Side-chain replacements in a minibinder against a Microviridae nonstructural protein

The starting design was a 90-residue minibinder that lay against a nonstructural protein from Microviridae sp., making contact mainly through its first two helices.

Target sequence: MTTRLVLCLYDKKAESYHDPFCVPALGVAFRNLADEVNRRGDGNVLFSHAGDFDLVQLGTFDPESGYLEADQPRIICSLGDLRVRDDPLPASVVSSESGKG

Starting binder sequence: SAARRARFIAYLDRKVDALIGKRDALIESGRDTPEEIEGTFAILKKAFYARMADAVEQYMRLDPSMTPAEGRALLRGVRRALAAKVRARQ

This is the structural model for those sequences.
């Protein structure tokens, strides 16, 4: 096996990409990131702010040849998609009001 | 109330639609084999079902008239709805 995916996190609040990293398949990235997103931790911004980060694919890398193929950045998912706890219920669900007025 | 419960069910339906959209994006990328896509989606589904269970738990705290059995039924409905949307794309 040879080709790696070149991925990075995009911080939507900072409007900047983190340094890219390589994985042999998306499943590896998802498992590692899911663990981080759900690990309580002082200063762990992925736990406290998962929805601020997108996982982005930048291209592929072949470690046998050194060939790097760059693609347009493509959002794979929000890191919020890996959280095991939901957001608070939306106001439209919390409210019991249905009257006119 | 029935109206609030209906809005919660609609919320769950929107969450199912959002997840299926992410599956569509994985397929459209063209980079992964069907087996890799299935594995990735399984991971997303596991987190998704945990979040939906949490959402139902939150709703049951808000609306005591919903029994645990009704909450479990909603979760089974979410699983069926997601499975149906996956089948529709094959």

Binder Thr40 and Ile43 rested on target Phe30, and binder Arg51 ran along target Asp81 to Asp86. Binder Phe8, Tyr59 and Leu62 gathered around target Leu89, Val93 and Val94. All structures and binding effects described here are computed estimates that experiments would have to confirm.

The first design had lysine in place of binder Leu44, which had only grazed target Leu82. Relative to the start, this was predicted to be strongly detrimental to binding. The lysine lay against target Cys77 and formed a salt bridge with Asp81, while binder Ala55 and Leu62 lost contacts. A charge beside the hydrophobic Leu82 probably cost more than the salt bridge returned.

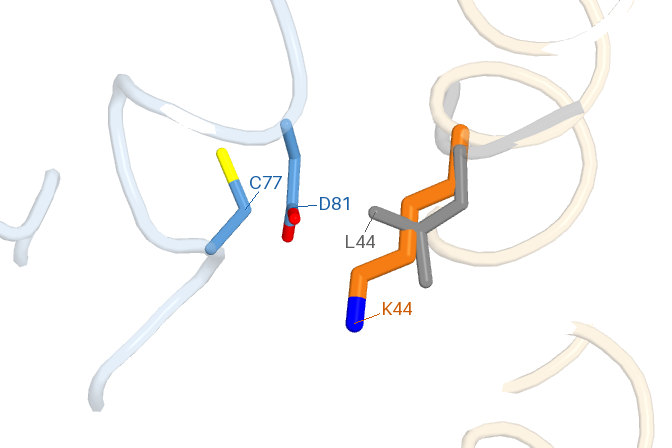
Lysine in place of Leu44 near target Cys77 and Asp81, with the old binder overlaid on the new pose (old side chain gray, new orange, target residues blue). Dashes in these pictures mark polar contacts in a single prediction; the text counts only contacts that most of the models share.

The next design put isoleucine in place of Leu44, phenylalanine in place of Ala47 and isoleucine in place of Gln58. The first two had been near target Leu82, while Gln58 had touched target Leu89 and hydrogen-bonded to the backbone there and at Asp87. The prediction was that binding deteriorated. Ile44 met target Phe30 and Leu82, Phe47 met Ala34 and Val84, and Ile58 met Asp86 and Leu89. The binder shifted, perhaps to accommodate the ring, but no single replacement could be blamed.

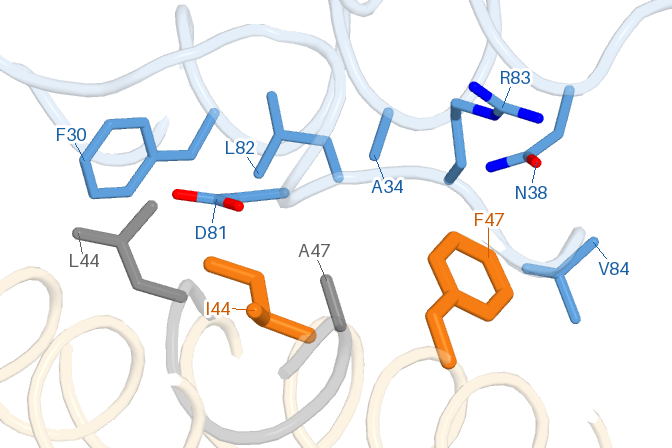
Phenylalanine in place of Ala47 and isoleucine in place of Leu44, with target Phe30, Ala34, Leu82 and Val84.

Alanine in place of Gln58 was then tested alone, removing the amide that had bonded to the target backbone. The modelled interaction was strengthened, and this became the best design so far. Ala58 still touched target Leu89. Elsewhere, binder Lys15 gained a salt bridge with target Asp81, and binder Lys22 reached target Phe30 and Cys77. The glutamine's hydrogen bonds appeared dispensable, and the gain may have come from the helices settling differently.

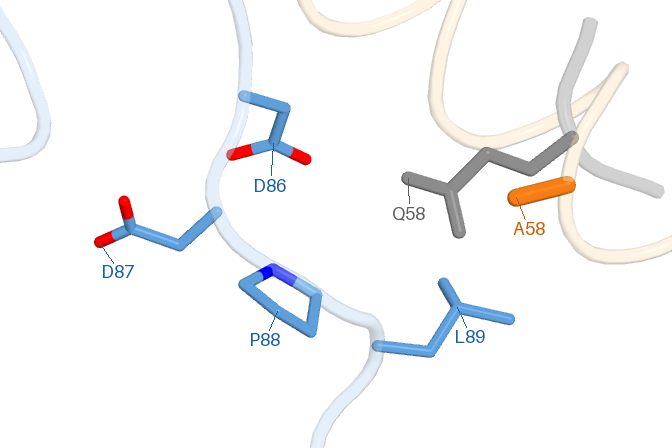
Alanine in place of Gln58, beside target Asp86 to Leu89.

The following design carried leucine in place of Ala18, which had been in marginal contact with target Asp81. Relative to the best design so far, it was predicted to be neutral and was not kept. Leucine made equally little contact, and a carboxylate presumably offered it no useful hydrophobic surface.

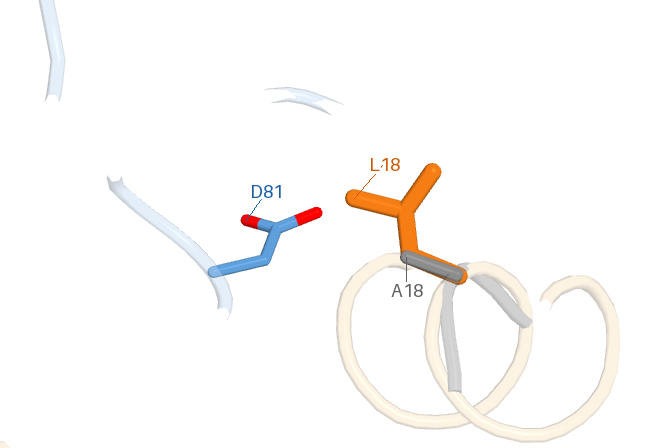
Leucine in place of Ala18, near target Asp81.

Another design had lysine in place of Ala58, the neighbor of target Leu89. Computed binding held steady, and alanine stayed. The lysine preserved that contact and hydrogen-bonded to the backbone of target Asp86 and Asp87, again suggesting that polar bonds from this position added little.

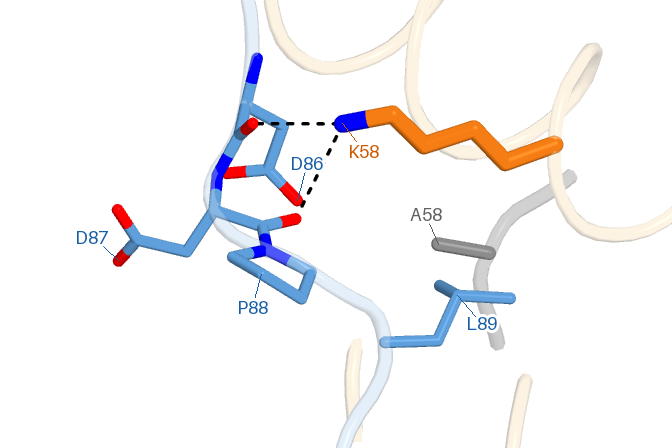
Lysine in place of Ala58, beside target Asp86 to Leu89.

Tyrosine was next put in place of Asp54, which had formed a salt bridge with target Arg85. The predicted interaction was preserved, and the replacement was set aside. The ring lay along target Arg85 and Asp86, so added surface contact may have offset the lost charge pair.

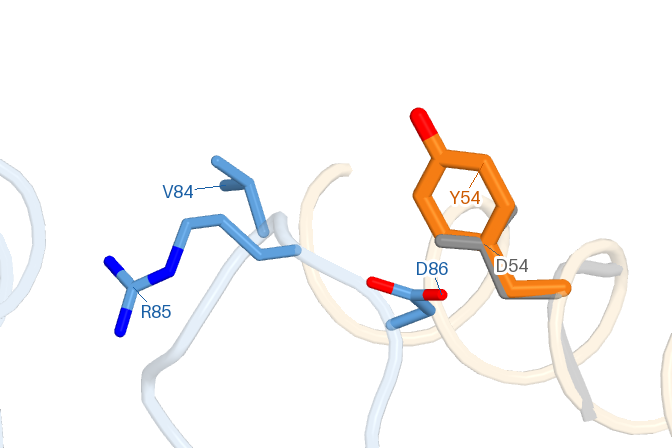
Tyrosine in place of Asp54, with target Val84, Arg85 and Asp86.

Alanine in place of Thr40 shortened a side chain that had rested on target Phe30 and hydrogen-bonded to target Arg31. It was predicted to be highly detrimental and was dropped. Ala40 only brushed target Gly27 and Arg31. Threonine probably suited this site by offering both a methyl group for the aromatic ring and a hydroxyl for the arginine.

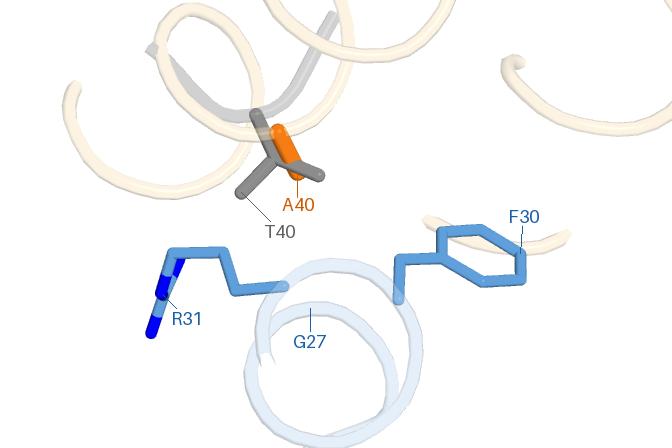
Alanine in place of Thr40, with target Gly27, Phe30 and Arg31.

The next design had arginine in place of Tyr49, which had made no lasting contact with the target. Computed binding improved, making this the best design so far. Arg49 made no lasting contact either, although nearby binder Arg51 gained a salt bridge with target Asp81 and a backbone hydrogen bond with Val84. The effect was presumably indirect, since the residue's own contacts did not explain it.

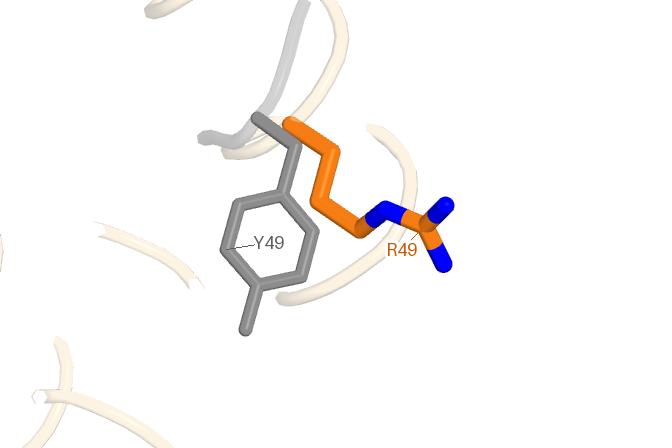
Arginine in place of Tyr49, with no target residue close enough to be drawn.

A combined design carried glutamine in place of Arg4, methionine in place of Lys22 and glutamine in place of Ala58. Arg4 had touched target Val93 and Ser96, and Ala58 had touched target Leu89. Lys22 had lain across target Phe30 and Cys77 while pairing with Asp81. The modelled interaction was strengthened, and all three replacements were carried forward. Gln4 hydrogen-bonded to the backbone of target Val93 and Val94, and the restored Gln58 to that of Asp87. Met22 covered target Phe30 and Cys77 without bringing a charge, a plausible advantage on a hydrophobic surface, although its contribution was not isolated.

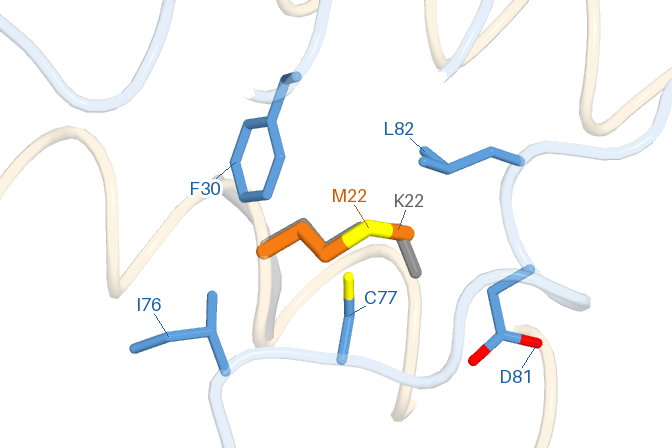
Methionine in place of Lys22, with target Phe30, Ile76, Cys77, Asp81 and Leu82.

The following design put asparagine in place of binder Arg31, glutamate in place of Ala50 and serine in place of Ala55. The arginine had hydrogen-bonded to target Thr3 and touched Leu5 and Ala25, Ala50 had rested on target Val84, and Ala55 had skimmed Leu89. The set was predicted to be neutral and was not adopted. Asn31 bonded to the backbone of target Thr3 and Pro24, possibly standing in for arginine, while Glu50 and Ser55 kept the alanines' contacts.

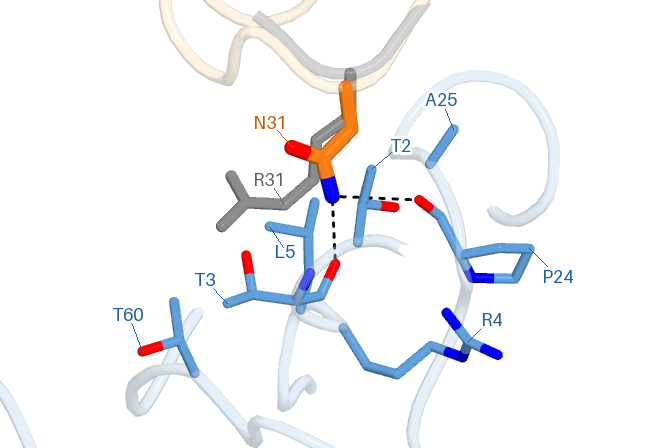
Asparagine in place of binder Arg31, with target Thr3, Leu5, Pro24 and Ala25.

Serine in place of Ala50, next to target Val84, was then examined alone. Predicted binding held steady, so alanine remained. Serine kept the contact and added a hydrogen bond to the valine's backbone, which may merely have replaced a bond to water.

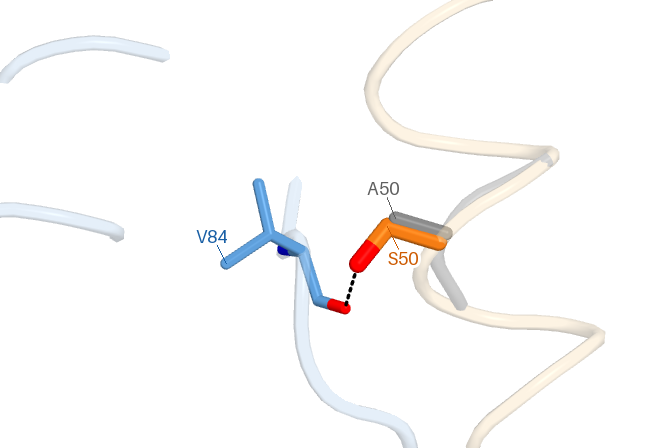
Serine in place of Ala50, beside target Val84.

Another design combined arginine in place of Phe8, alanine in place of Ile43 and phenylalanine in place of Leu44. These residues had contacted target Leu89 and Val93, target Arg31, and target Phe30, respectively. The computed interaction was undermined, and the set was discarded. Arg8 bonded to the backbone of target Val93 and Ser95 but left Leu89, Ala43 lost contact, and Phe44 touched target Phe30 and Leu82. Binder Arg51, Asp54 and Gln58 also lost hydrogen bonds. Reduced hydrophobic cover was a plausible cause, but the three effects could not be separated.

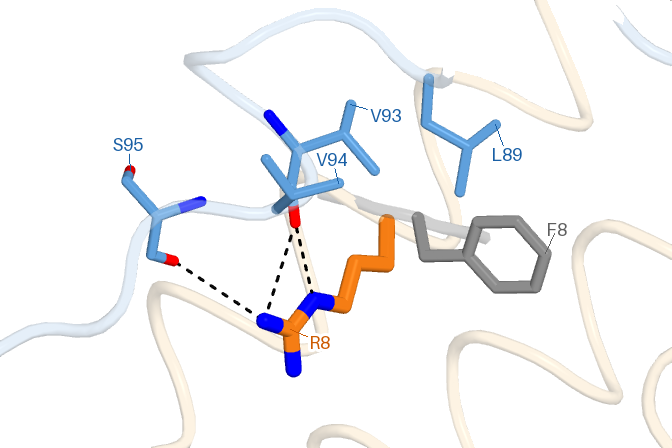
Arginine in place of Phe8, with target Leu89, Val93, Val94 and Ser95.

Tryptophan in place of Ala50 brought a much larger side chain to target Val84. It was predicted to be neutral for binding and was not retained. The ring found no partner beyond that valine, suggesting an open edge of the interface where size mattered little.

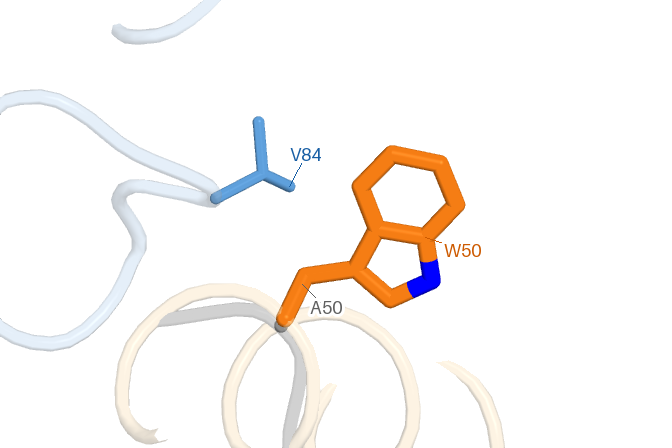
Tryptophan in place of Ala50, beside target Val84.

The next design had glutamate in place of Asp32, a loop residue that had hydrogen-bonded to the backbone of target Leu26 and Gly27. Modelled binding held steady, and aspartate stayed. Glutamate kept the bond to target Gly27 and touched Ala25. Either carboxylate apparently could serve at the start of this target helix, where backbone amides tend to be free.

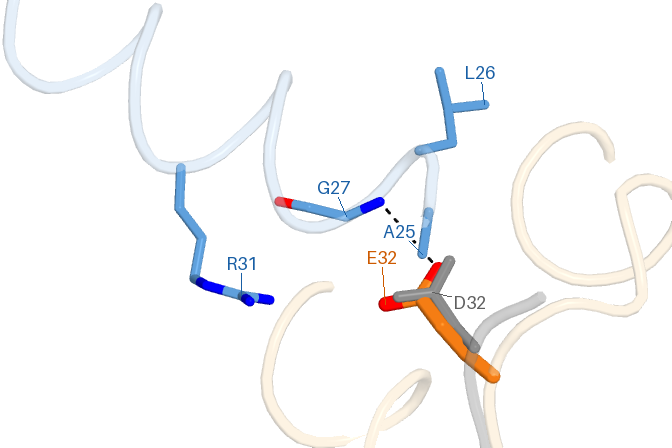
Glutamate in place of Asp32, with target Ala25, Leu26, Gly27 and Arg31.

A further design carried methionine in place of Gln4, alanine in place of Ser29 and lysine in place of Gln58. The glutamines had bonded to the target backbone, Gln4 at Val93 and Val94 and Gln58 at Asp87, while Ser29 had grazed target Leu5 and Leu26. The predicted interaction was preserved, and the set was left behind. Met4 touched target Val94, Ala29 met target Leu26, and Lys58 bonded to the backbone of Asp86 while still touching Leu89. Small gains and losses may have cancelled.

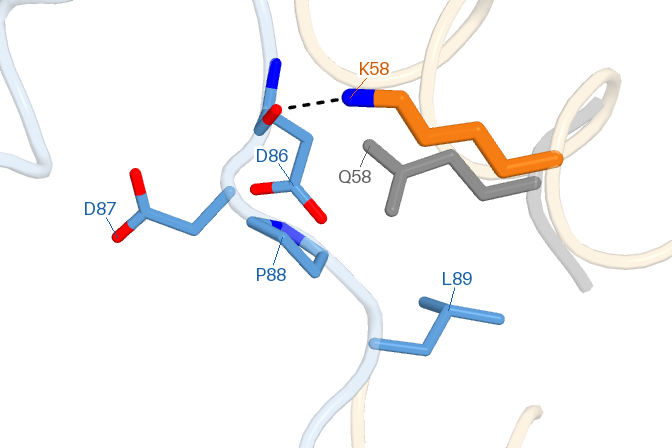
Lysine in place of Gln58, beside target Asp86 to Leu89.

Tyrosine was then put in place of binder Leu26, which had nestled against target Leu26 and Phe30. This was predicted to be strongly detrimental and was not kept. The ring retained both partners and reached target Gly27, but binder Asp32 lost its bond to target Leu26, and binder Ile43 parted from target Arg31. The larger, more polar side chain probably crowded a site that leucine had fitted closely.

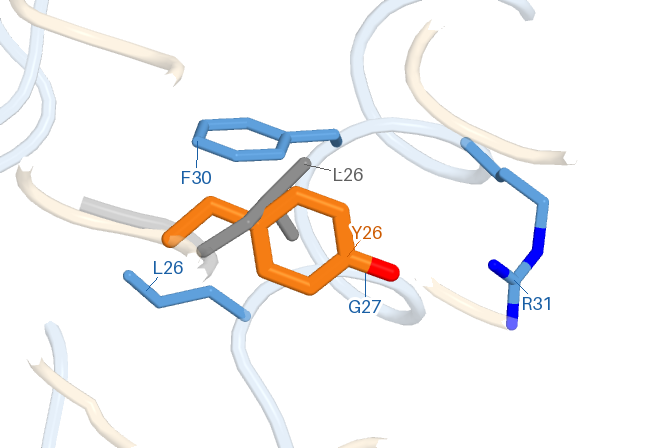
Tyrosine in place of binder Leu26, with target Leu26, Gly27, Phe30 and Arg31.

Glycine in place of Ala55 removed a methyl group that had skimmed target Leu89. Computed binding held steady, and alanine was retained. Glycine made only faint contact with target Asp86 and Leu89, so the methyl had probably contributed little.

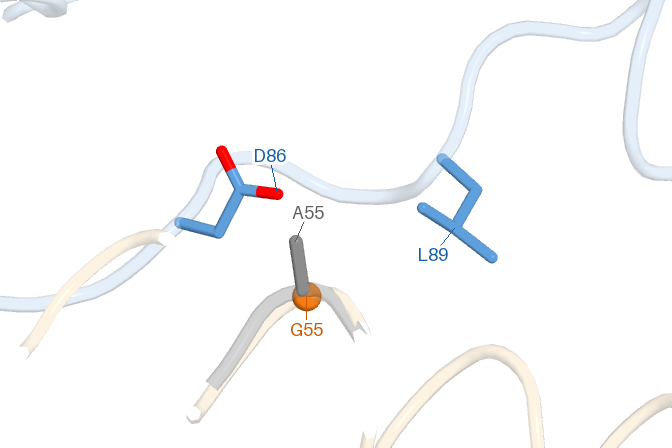
Glycine in place of Ala55, with target Asp86 and Leu89.

The best design overall had glutamine in place of Arg4, methionine in place of Lys22 and arginine in place of Tyr49, with position 58 back at its original glutamine. It was predicted to bind far better than the start, and its interface was modelled with confidence.

Final binder sequence: SAAQRARFIAYLDRKVDALIGMRDALIESGRDTPEEIEGTFAILKKAFRARMADAVEQYMRLDPSMTPAEGRALLRGVRRALAAKVRARQ

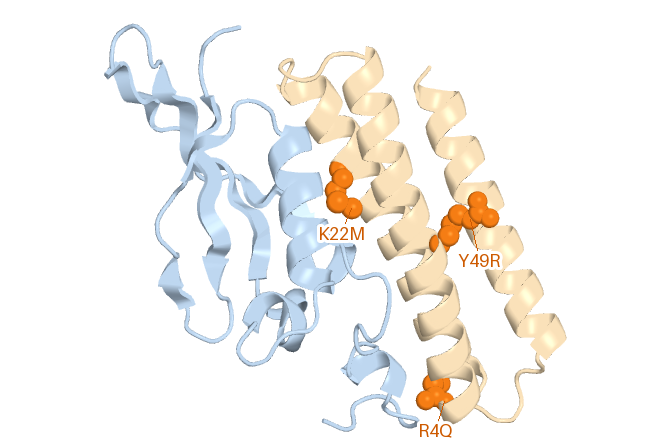
The final complex, with the target pale blue, the binder pale orange and side chains that differ from the start as orange spheres.

The predictions favored close, largely hydrophobic cover around target Phe30, supplied by binder Met22, Leu26, Thr40 and Leu44, with Thr40 also bonding to target Arg31. The clearest things to avoid were lysine at binder position 44, tyrosine at 26 and alanine at 40. A second hydrophobic group, binder Phe8, Tyr11, Tyr59 and Leu62, covered target Leu89 to Val94, although its members were not tested singly.

Between these patches, the favored design met target Asp81 with the positive charges of Lys15 and Arg51, and Arg51 also bonded to the neighboring target backbone. It held a carboxylate at binder position 32 and arginine, away from direct contact, at 49. Binder positions 18, 50, 54, 55 and 58 tolerated varied side chains, and extra bulk or hydrogen bonds there brought no predicted gain on their own.